# Tuning a minibinder against SmtB, edit by edit

The surface covered by this binder lay on SmtB, a bacterial HTH-type transcriptional repressor. Helices from near either end of the target's sequence formed a largely hydrophobic patch, with arginines along one edge.

Target sequence: MSSTAITCRKRRAAIFKALGHPARLRIVEELRGGERCVCELVDISAGGWSTVSRHLSVLKAAGIVEDEKHGLHVHYRLALPCVGTFLDCLGGEPASASKASGAAKSCKHA

Starting design, a 67-residue helical minibinder: SNPLDEFADDIVENLPADLLAALLSRPDKFLMPFFKAFLSMEHEVNDDQVREAVKMFKKKIRKKLAS

Predicted starting complex, target first:
């Protein structure tokens, strides 16, 4: 039986470990503007599909993002809203173009 | 134990030094919403407690980066 306090501390450690990587922070910054498919996240990152997929798995395991299948594509979105306040602390708004809409583009890399 | 102190330790122990330095360089007002959002998930906190936690957190970063 886990104690709630011990479980919360382990979860917090996992969250901050997951956020402590530049590539993962970039992914999270992008997801603040709306959900994205994996191909869009690969387009904005320096890594390839396998690297981005690994980062998304780490973020998902920490509870920071979640995925949803939309036809042939997988979309990711932020699942932990308080992470945005952490990104604001770092002063790096993603292009800060801000938001609001962002119709997600369909993935064309198949 | 002090949950604000434990939260600050969790950040300092799990983030790399360059991110800690970036947080240290930001004005306290930018750290307040972050602390409040995360602490409010588990505790009731007021703004004075959050402000104190941010100051304590920055002290911990300075100690870590100096050593």
């Amino acid at each position: 039986m886990s104690s709630t306090a011990i479980t919360c501390r382990k979860r917090r450690a996992a969250i901050f470990k997951a956020l402590g990587h530049p590539a993962r922070l970039r992914i999270v910054e992008e997801l603040r503007g709306g959900e994205r498919c994996v191909c869009e996240l690969v387009d904005i990152s320096a890594g390839g599909w396998s690297t981005v997929s690994r980062h998304l798995s780490v973020l998902k395991a920490a509870g920071i993002v979640e995925d949803e299948k939309h036809g042939l594509h997988v979309h990711y979105r932020l699942a932990l809203p308080c992470v945005g306040t952490f990104l604001d602390c770092l002063g790096g708004e993603p292009a800060s173009a801000s938001k609001a809409s962002g119709a997600a583009k369909s993935c064309k890399h198949a | 134990s002090n949950p604000l102190d434990e939260f600050a330790d969790d950040i300092v122990e799990n983030l790399p030094a360059d991110l800690l330095a970036a947080l240290l360089s930001r004005p306290d007002k930018f750290l307040m919403p972050f602390f409040k959002a995360f602490l409010s998930m588990e505790h009731e906190v007021n703004d004075d407690q959050v402000r104190e936690a941010v100051k304590m957190f920055k002290k911990k970063i300075r100690k870590k980066l100096a050593s």

All structures and effects on binding described here were computed, and none was checked by experiment. Each mutant was made from the current lead and compared with it. Residues belong to the binder unless assigned to the target.

## 1. I11M and E42K

The mutant carrying I11M and E42K underperformed the starting design in silico. In helix 1, I11 had rested against target F16, while E42 in helix 3 had touched target C8 and formed a salt bridge with target R12. The mutant could not be placed reliably, but lysine may have been repelled by that arginine.

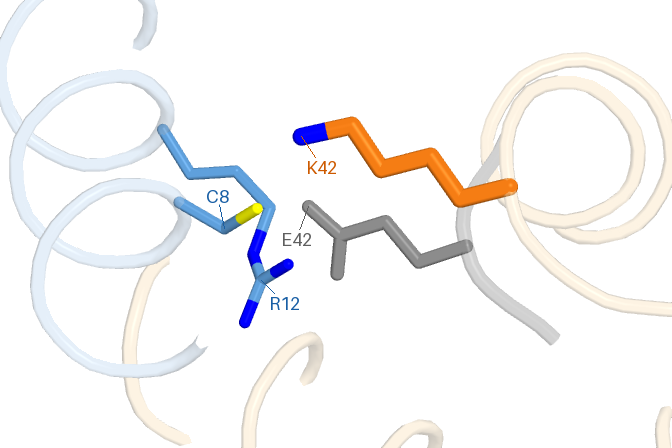
E42K beside target C8 and R12, with the old side chain gray, the new one orange and target residues blue. Throughout, dashed lines are the polar contacts of just the one model drawn; a bond that most other predictions lack is treated as absent in the text.

## 2. E6D and H43F

E6D with H43F came out ahead in the prediction and became the current lead. The shorter acid in helix 1 kept its salt bridge to target R9 and also lay against that residue, while D10 gained its own bridge to it. Loop residue F43 grazed target R12, where histidine had made no steady contact. Better charge pairing may explain the gain, although neither edit was tested alone.

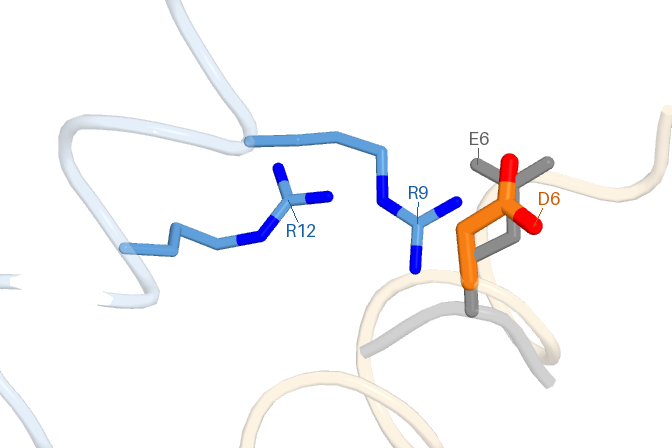
E6D with target R9 and R12.

## 3. F34M and E42H

Together, F34M and E42H were predicted to diminish binding. In helix 3, methionine kept the contacts of F34 with target T85, F86 and C89 but missed target F16. Histidine stayed against target C8 without the salt bridge to target R12. Either loss could have mattered.

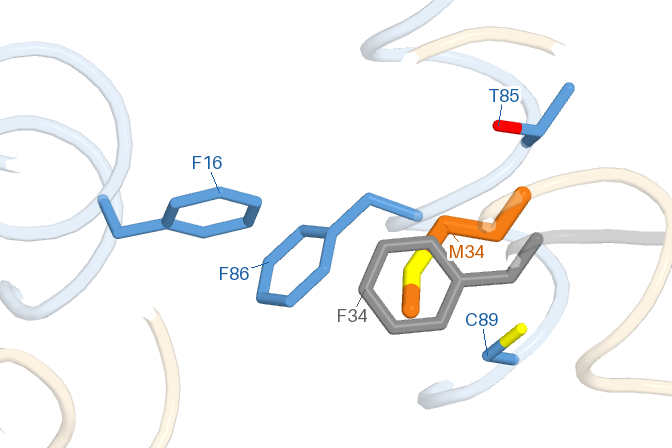
F34M among target F16, T85, F86 and C89.

## 4. A22K, M41P and S67Q

A22K, M41P and S67Q outperformed the current lead in silico, and all were carried forward. In helix 2, lysine's long chain leaned on target L90, which alanine had only brushed. Proline gave up the contact of M41 with target L80, and position 67 remained outside the interface. The lysine's reach may have helped, but its share was not isolated.

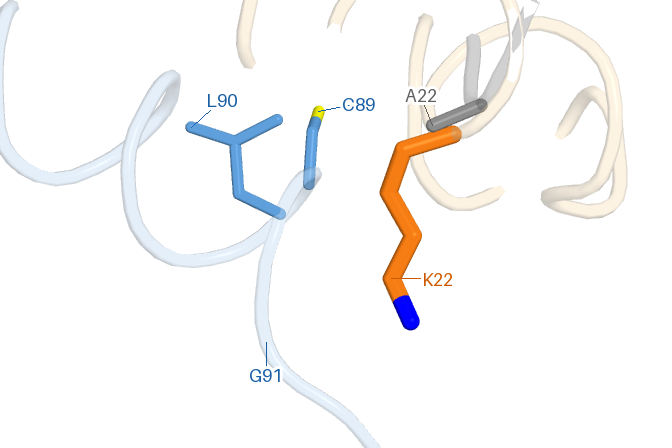
A22K near target C89, L90 and G91.

## 5. N14I, L19S and F38M

Combining N14I, L19S and F38M put the mutant far behind in the prediction, with no dependable pose. N14 had met target A13, F16 and K17; L19, target G20, L25 and L90; and F38, target F16, C82 and V83. A small polar serine and the loss of an aromatic ring plausibly left this oily surface poorly covered.

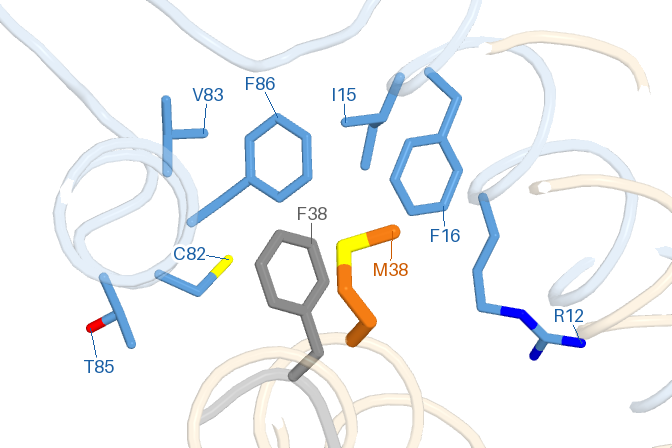
F38M amid target residues including F16, C82 and V83.

## 6. N14L and L31M

N14L with L31M underperformed by a wide margin in silico. L14 still met target A13, F16 and K17, and M31 still met target C89. Elsewhere, R26 gained a hydrogen bond to the backbone of target D88, but D10 lost its salt bridge to target R12 and K22 left target L90. The cost may therefore have been indirect.

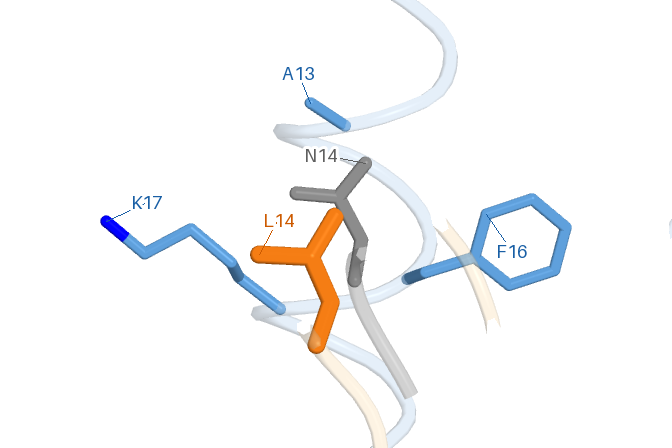
N14L beside target A13, F16 and K17.

## 7. D6T, L15Q, L23R and L31Y

D6T, L15Q, L23R and L31Y were predicted to diminish binding sharply. Threonine removed the charge that had paired with target R9, and the leucines had together covered target F16, F86, C89 and L90. No trustworthy pose emerged, though burying polar groups against such residues is generally costly because they must shed water.

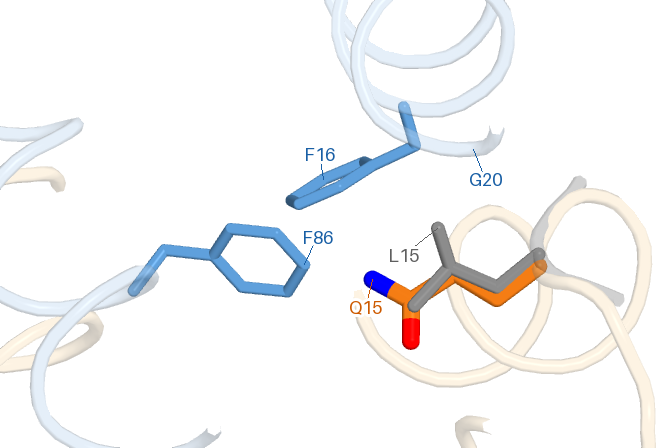
L15Q with target F16, G20 and F86, the mutant laid onto the earlier design's pose.

## 8. K22L and L23I

The helix 2 edits K22L and L23I came out far behind in the prediction. Both new residues touched target L90, but position 23 lost target C89, and the distant bridge from D10 to target R9 disappeared. Isoleucine branches closer to the backbone than leucine, so shape may have mattered here as well as hydrophobicity.

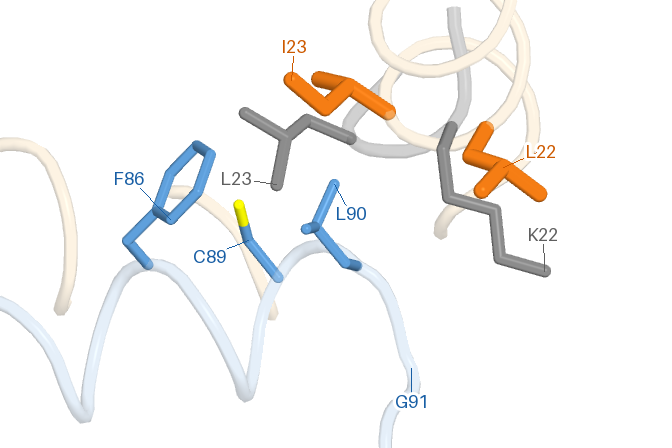
L23I and K22L against target F86, C89, L90 and G91.

## 9. D10Q and P16Y

With D10Q and P16Y, the design underperformed in silico. Glutamine hydrogen-bonded to target R12 in place of salt bridges to target R9 and R12, and D6 lost its bridge too. The loop tyrosine extended past target G20 to target H21 and P22, but the wider coverage apparently did not repay the lost charge pairs.

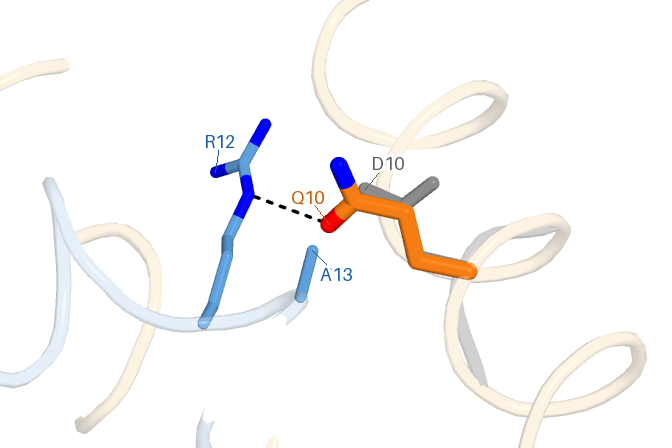
D10Q with target R12 and A13, the old binder laid onto the new pose.

## 10. D10G and F34S

The prediction put D10G with F34S far behind, and the binder's position became uncertain. The edits removed both an acid that had paired with the target's arginines and a ring that had spanned target F16 and F86. Glycine may also have loosened helix 1.

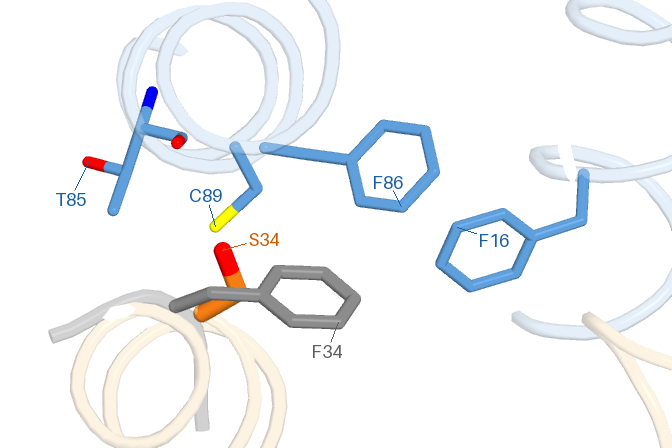
F34S facing target F16, T85, F86 and C89.

## 11. D6E, K22A, P33K and Q49E

D6E, K22A, P33K and Q49E greatly underperformed in silico. The longer E6 lost the salt bridge and backbone hydrogen bond that D6 had made with target R9, and A22 only skimmed target L90. Contacts at positions 33 and 49 were unchanged, which points toward the reversions, though replacing a proline could also have altered helix 3.

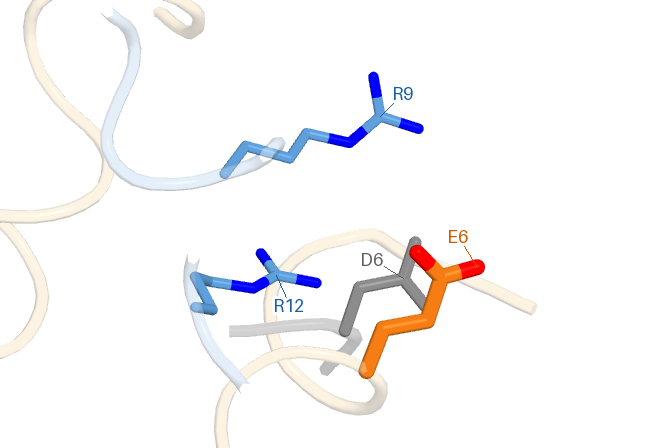
D6E near target R9 and R12.

## 12. D6E, A8V, N14V and A66G

The set D6E, A8V, N14V and A66G was predicted to diminish binding greatly. Glutamate again failed to hold target R9, and D10 lost its bridge there as well. Valine at 14 kept target F16 and K17 but lost target A13. Positions 8 and 66 made no steady contact, so the binding face of helix 1 was the likelier cause.

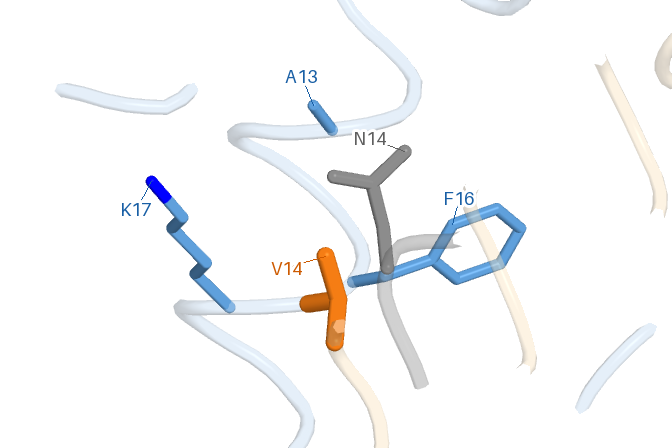
N14V alongside target A13, F16 and K17.

## 13. F7L, P33K and K64R

F7L, P33K and K64R left the mutant far behind in the prediction. L7 retained target R12 and F16, K33 hardly reached target T85, and R64 had no steady partner, so the local contacts explained little. Farther off, D10 lost its bridge to target R9 and F38 lost target V83, suggesting a subtly altered fit.

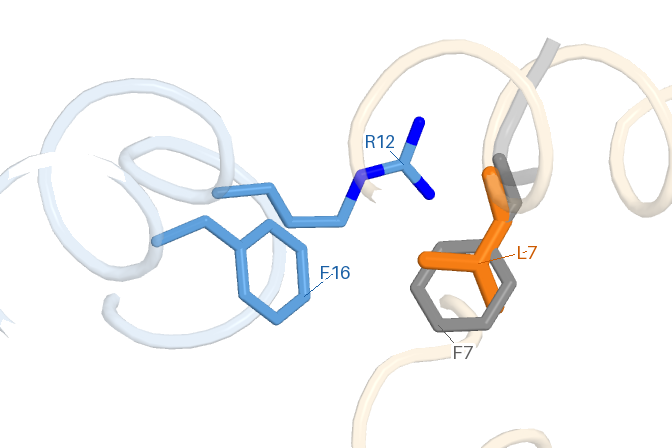
F7L with target R12 and F16, the old binder laid onto the new pose.

## 14. D6Y, K22A, P33K and F34M

The mutant with D6Y, K22A, P33K and F34M underperformed in silico. Tyrosine gave up the salt bridge to target R9, alanine drew back from target L90, and methionine again missed target F16. K33 stayed marginal. A new bridge from E42 to target R9 seemed insufficient to compensate.

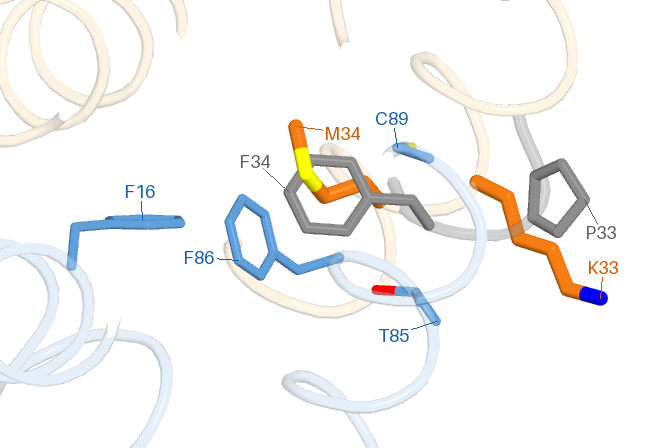
F34M and P33K by target F16, T85, F86 and C89.

## 15. F7D, D9L and F30A

F7D, D9L and F30A were predicted to diminish binding steeply. D7 formed a salt bridge with target R12 but abandoned target F16. The binder shifted, and D6 and D10 both lost their bridges to target R9. Positions 9 and 30 had been peripheral, so placing a charge in a hydrophobic position was a plausible cause.

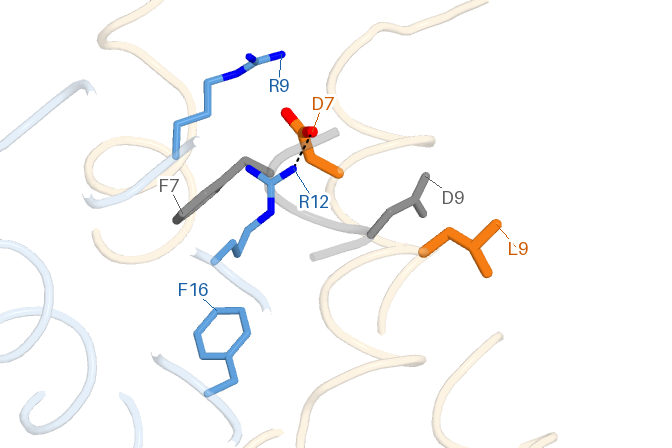
F7D and D9L near target R9, R12 and F16.

## 16. D9E, I11V and F34Y

D9E, I11V and F34Y came out far behind in the prediction, without a reliable model of the complex. D9 had scarcely met the target, whereas I11 and F34 had both touched target F16. Valine may have fallen short of that ring, or tyrosine's hydroxyl may have crowded a nonpolar site.

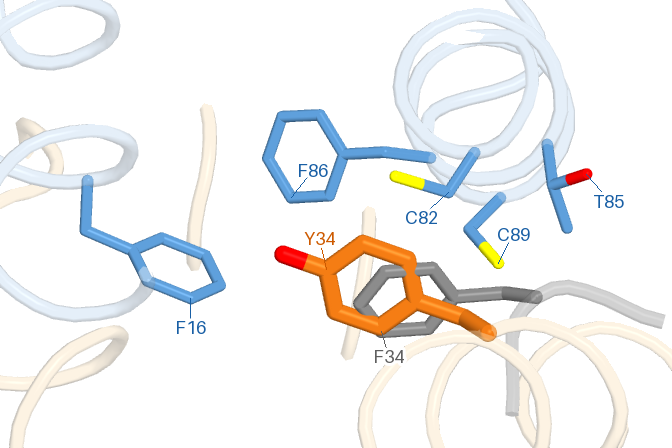
F34Y among target F16, C82, T85, F86 and C89.

## 17. D10S, N14I, L19P and F30R

In silico, D10S, N14I, L19P and F30R underperformed heavily. No convincing pose was available to show why. Serine could not replace the charge of D10, and proline may have distorted helix 2 where L19 had met target L25 and L90.

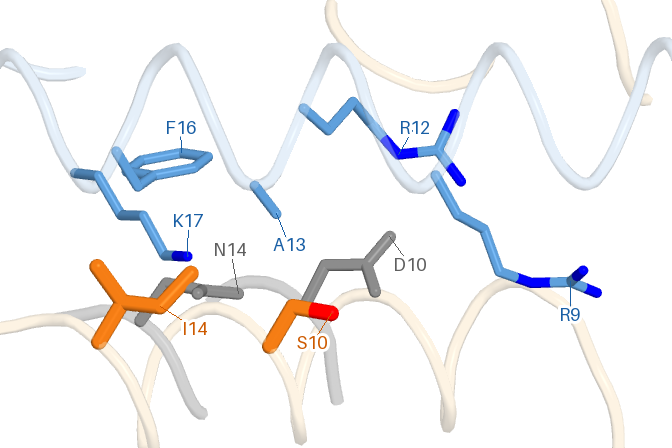
N14I and D10S with target R9, R12, A13, F16 and K17.

## 18. F30M, E42H, N46T and E52D

F30M, E42H, N46T and E52D were predicted to boost binding, and this mutant became the current lead. M30 lightly touched target P94 as well as target C89. The other edited positions had no steady contact before or after, and K22 slipped off target L90, so the contacts did not explain the gain. E42 had already lost its bridge to target R12, perhaps making histidine easier to accept than in mutant 3.

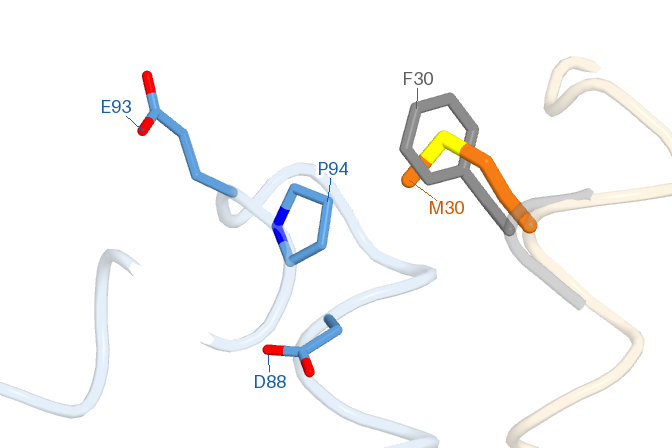
F30M near target D88, E93 and P94.

## 19. N14Y and F34V

N14Y with F34V came out behind the current lead in the prediction. Tyrosine preserved the contacts of N14, but the small valine did not reach target F16. This echoed F34M and suggested that phenylalanine's reach mattered, though position 34 was never edited alone.

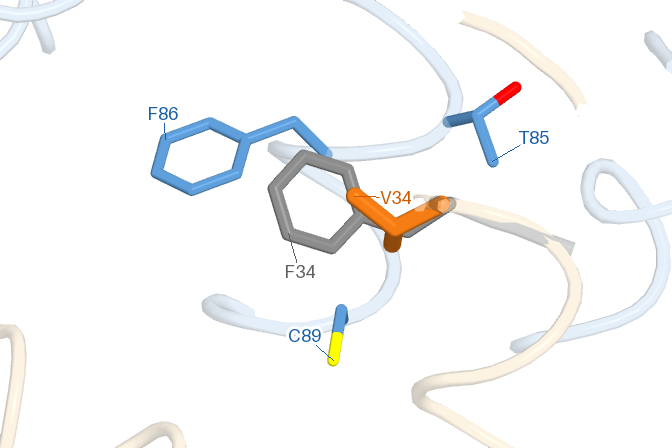
F34V with target T85, F86 and C89, the old binder laid onto the new pose.

## The final design

Mutant 18 was the best overall and far outperformed the starting design in silico, with a confidently predicted interface. It carried E6D, A22K, F30M, M41P, E42H, H43F, N46T, E52D and S67Q.

Final sequence: SNPLDDFADDIVENLPADLLAKLLSRPDKMLMPFFKAFLSPHFEVTDDQVRDAVKMFKKKIRKKLAQ

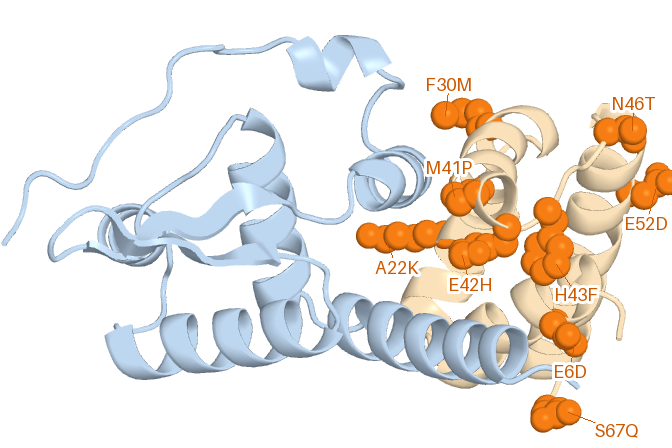
The final complex, with the target pale blue, the binder pale orange and side chains that differ from the start as orange spheres.

## What SmtB wants from a binder

The predictions favored keeping the original hydrophobic center. F7, I11, L15, F34 and F38 surrounded target F16, while L19, L23 and L31 covered the area around target C89 and L90. Phenylalanine appeared to suit position 34 by spanning target F16 and F86. At the charged edge, the predictions favored aspartates at 6 and 10, with both pairing with target R9 and D10 also with target R12. Every mutant that replaced N14 fell behind.

Since edits always came in groups, these preferences remain inferences. The modelled gains came from changes around the rim of the interface or beyond it. The predictions argued against neutralizing the aspartates, making the central side chains smaller or more polar, and assuming that a similar-looking residue would fit equally well.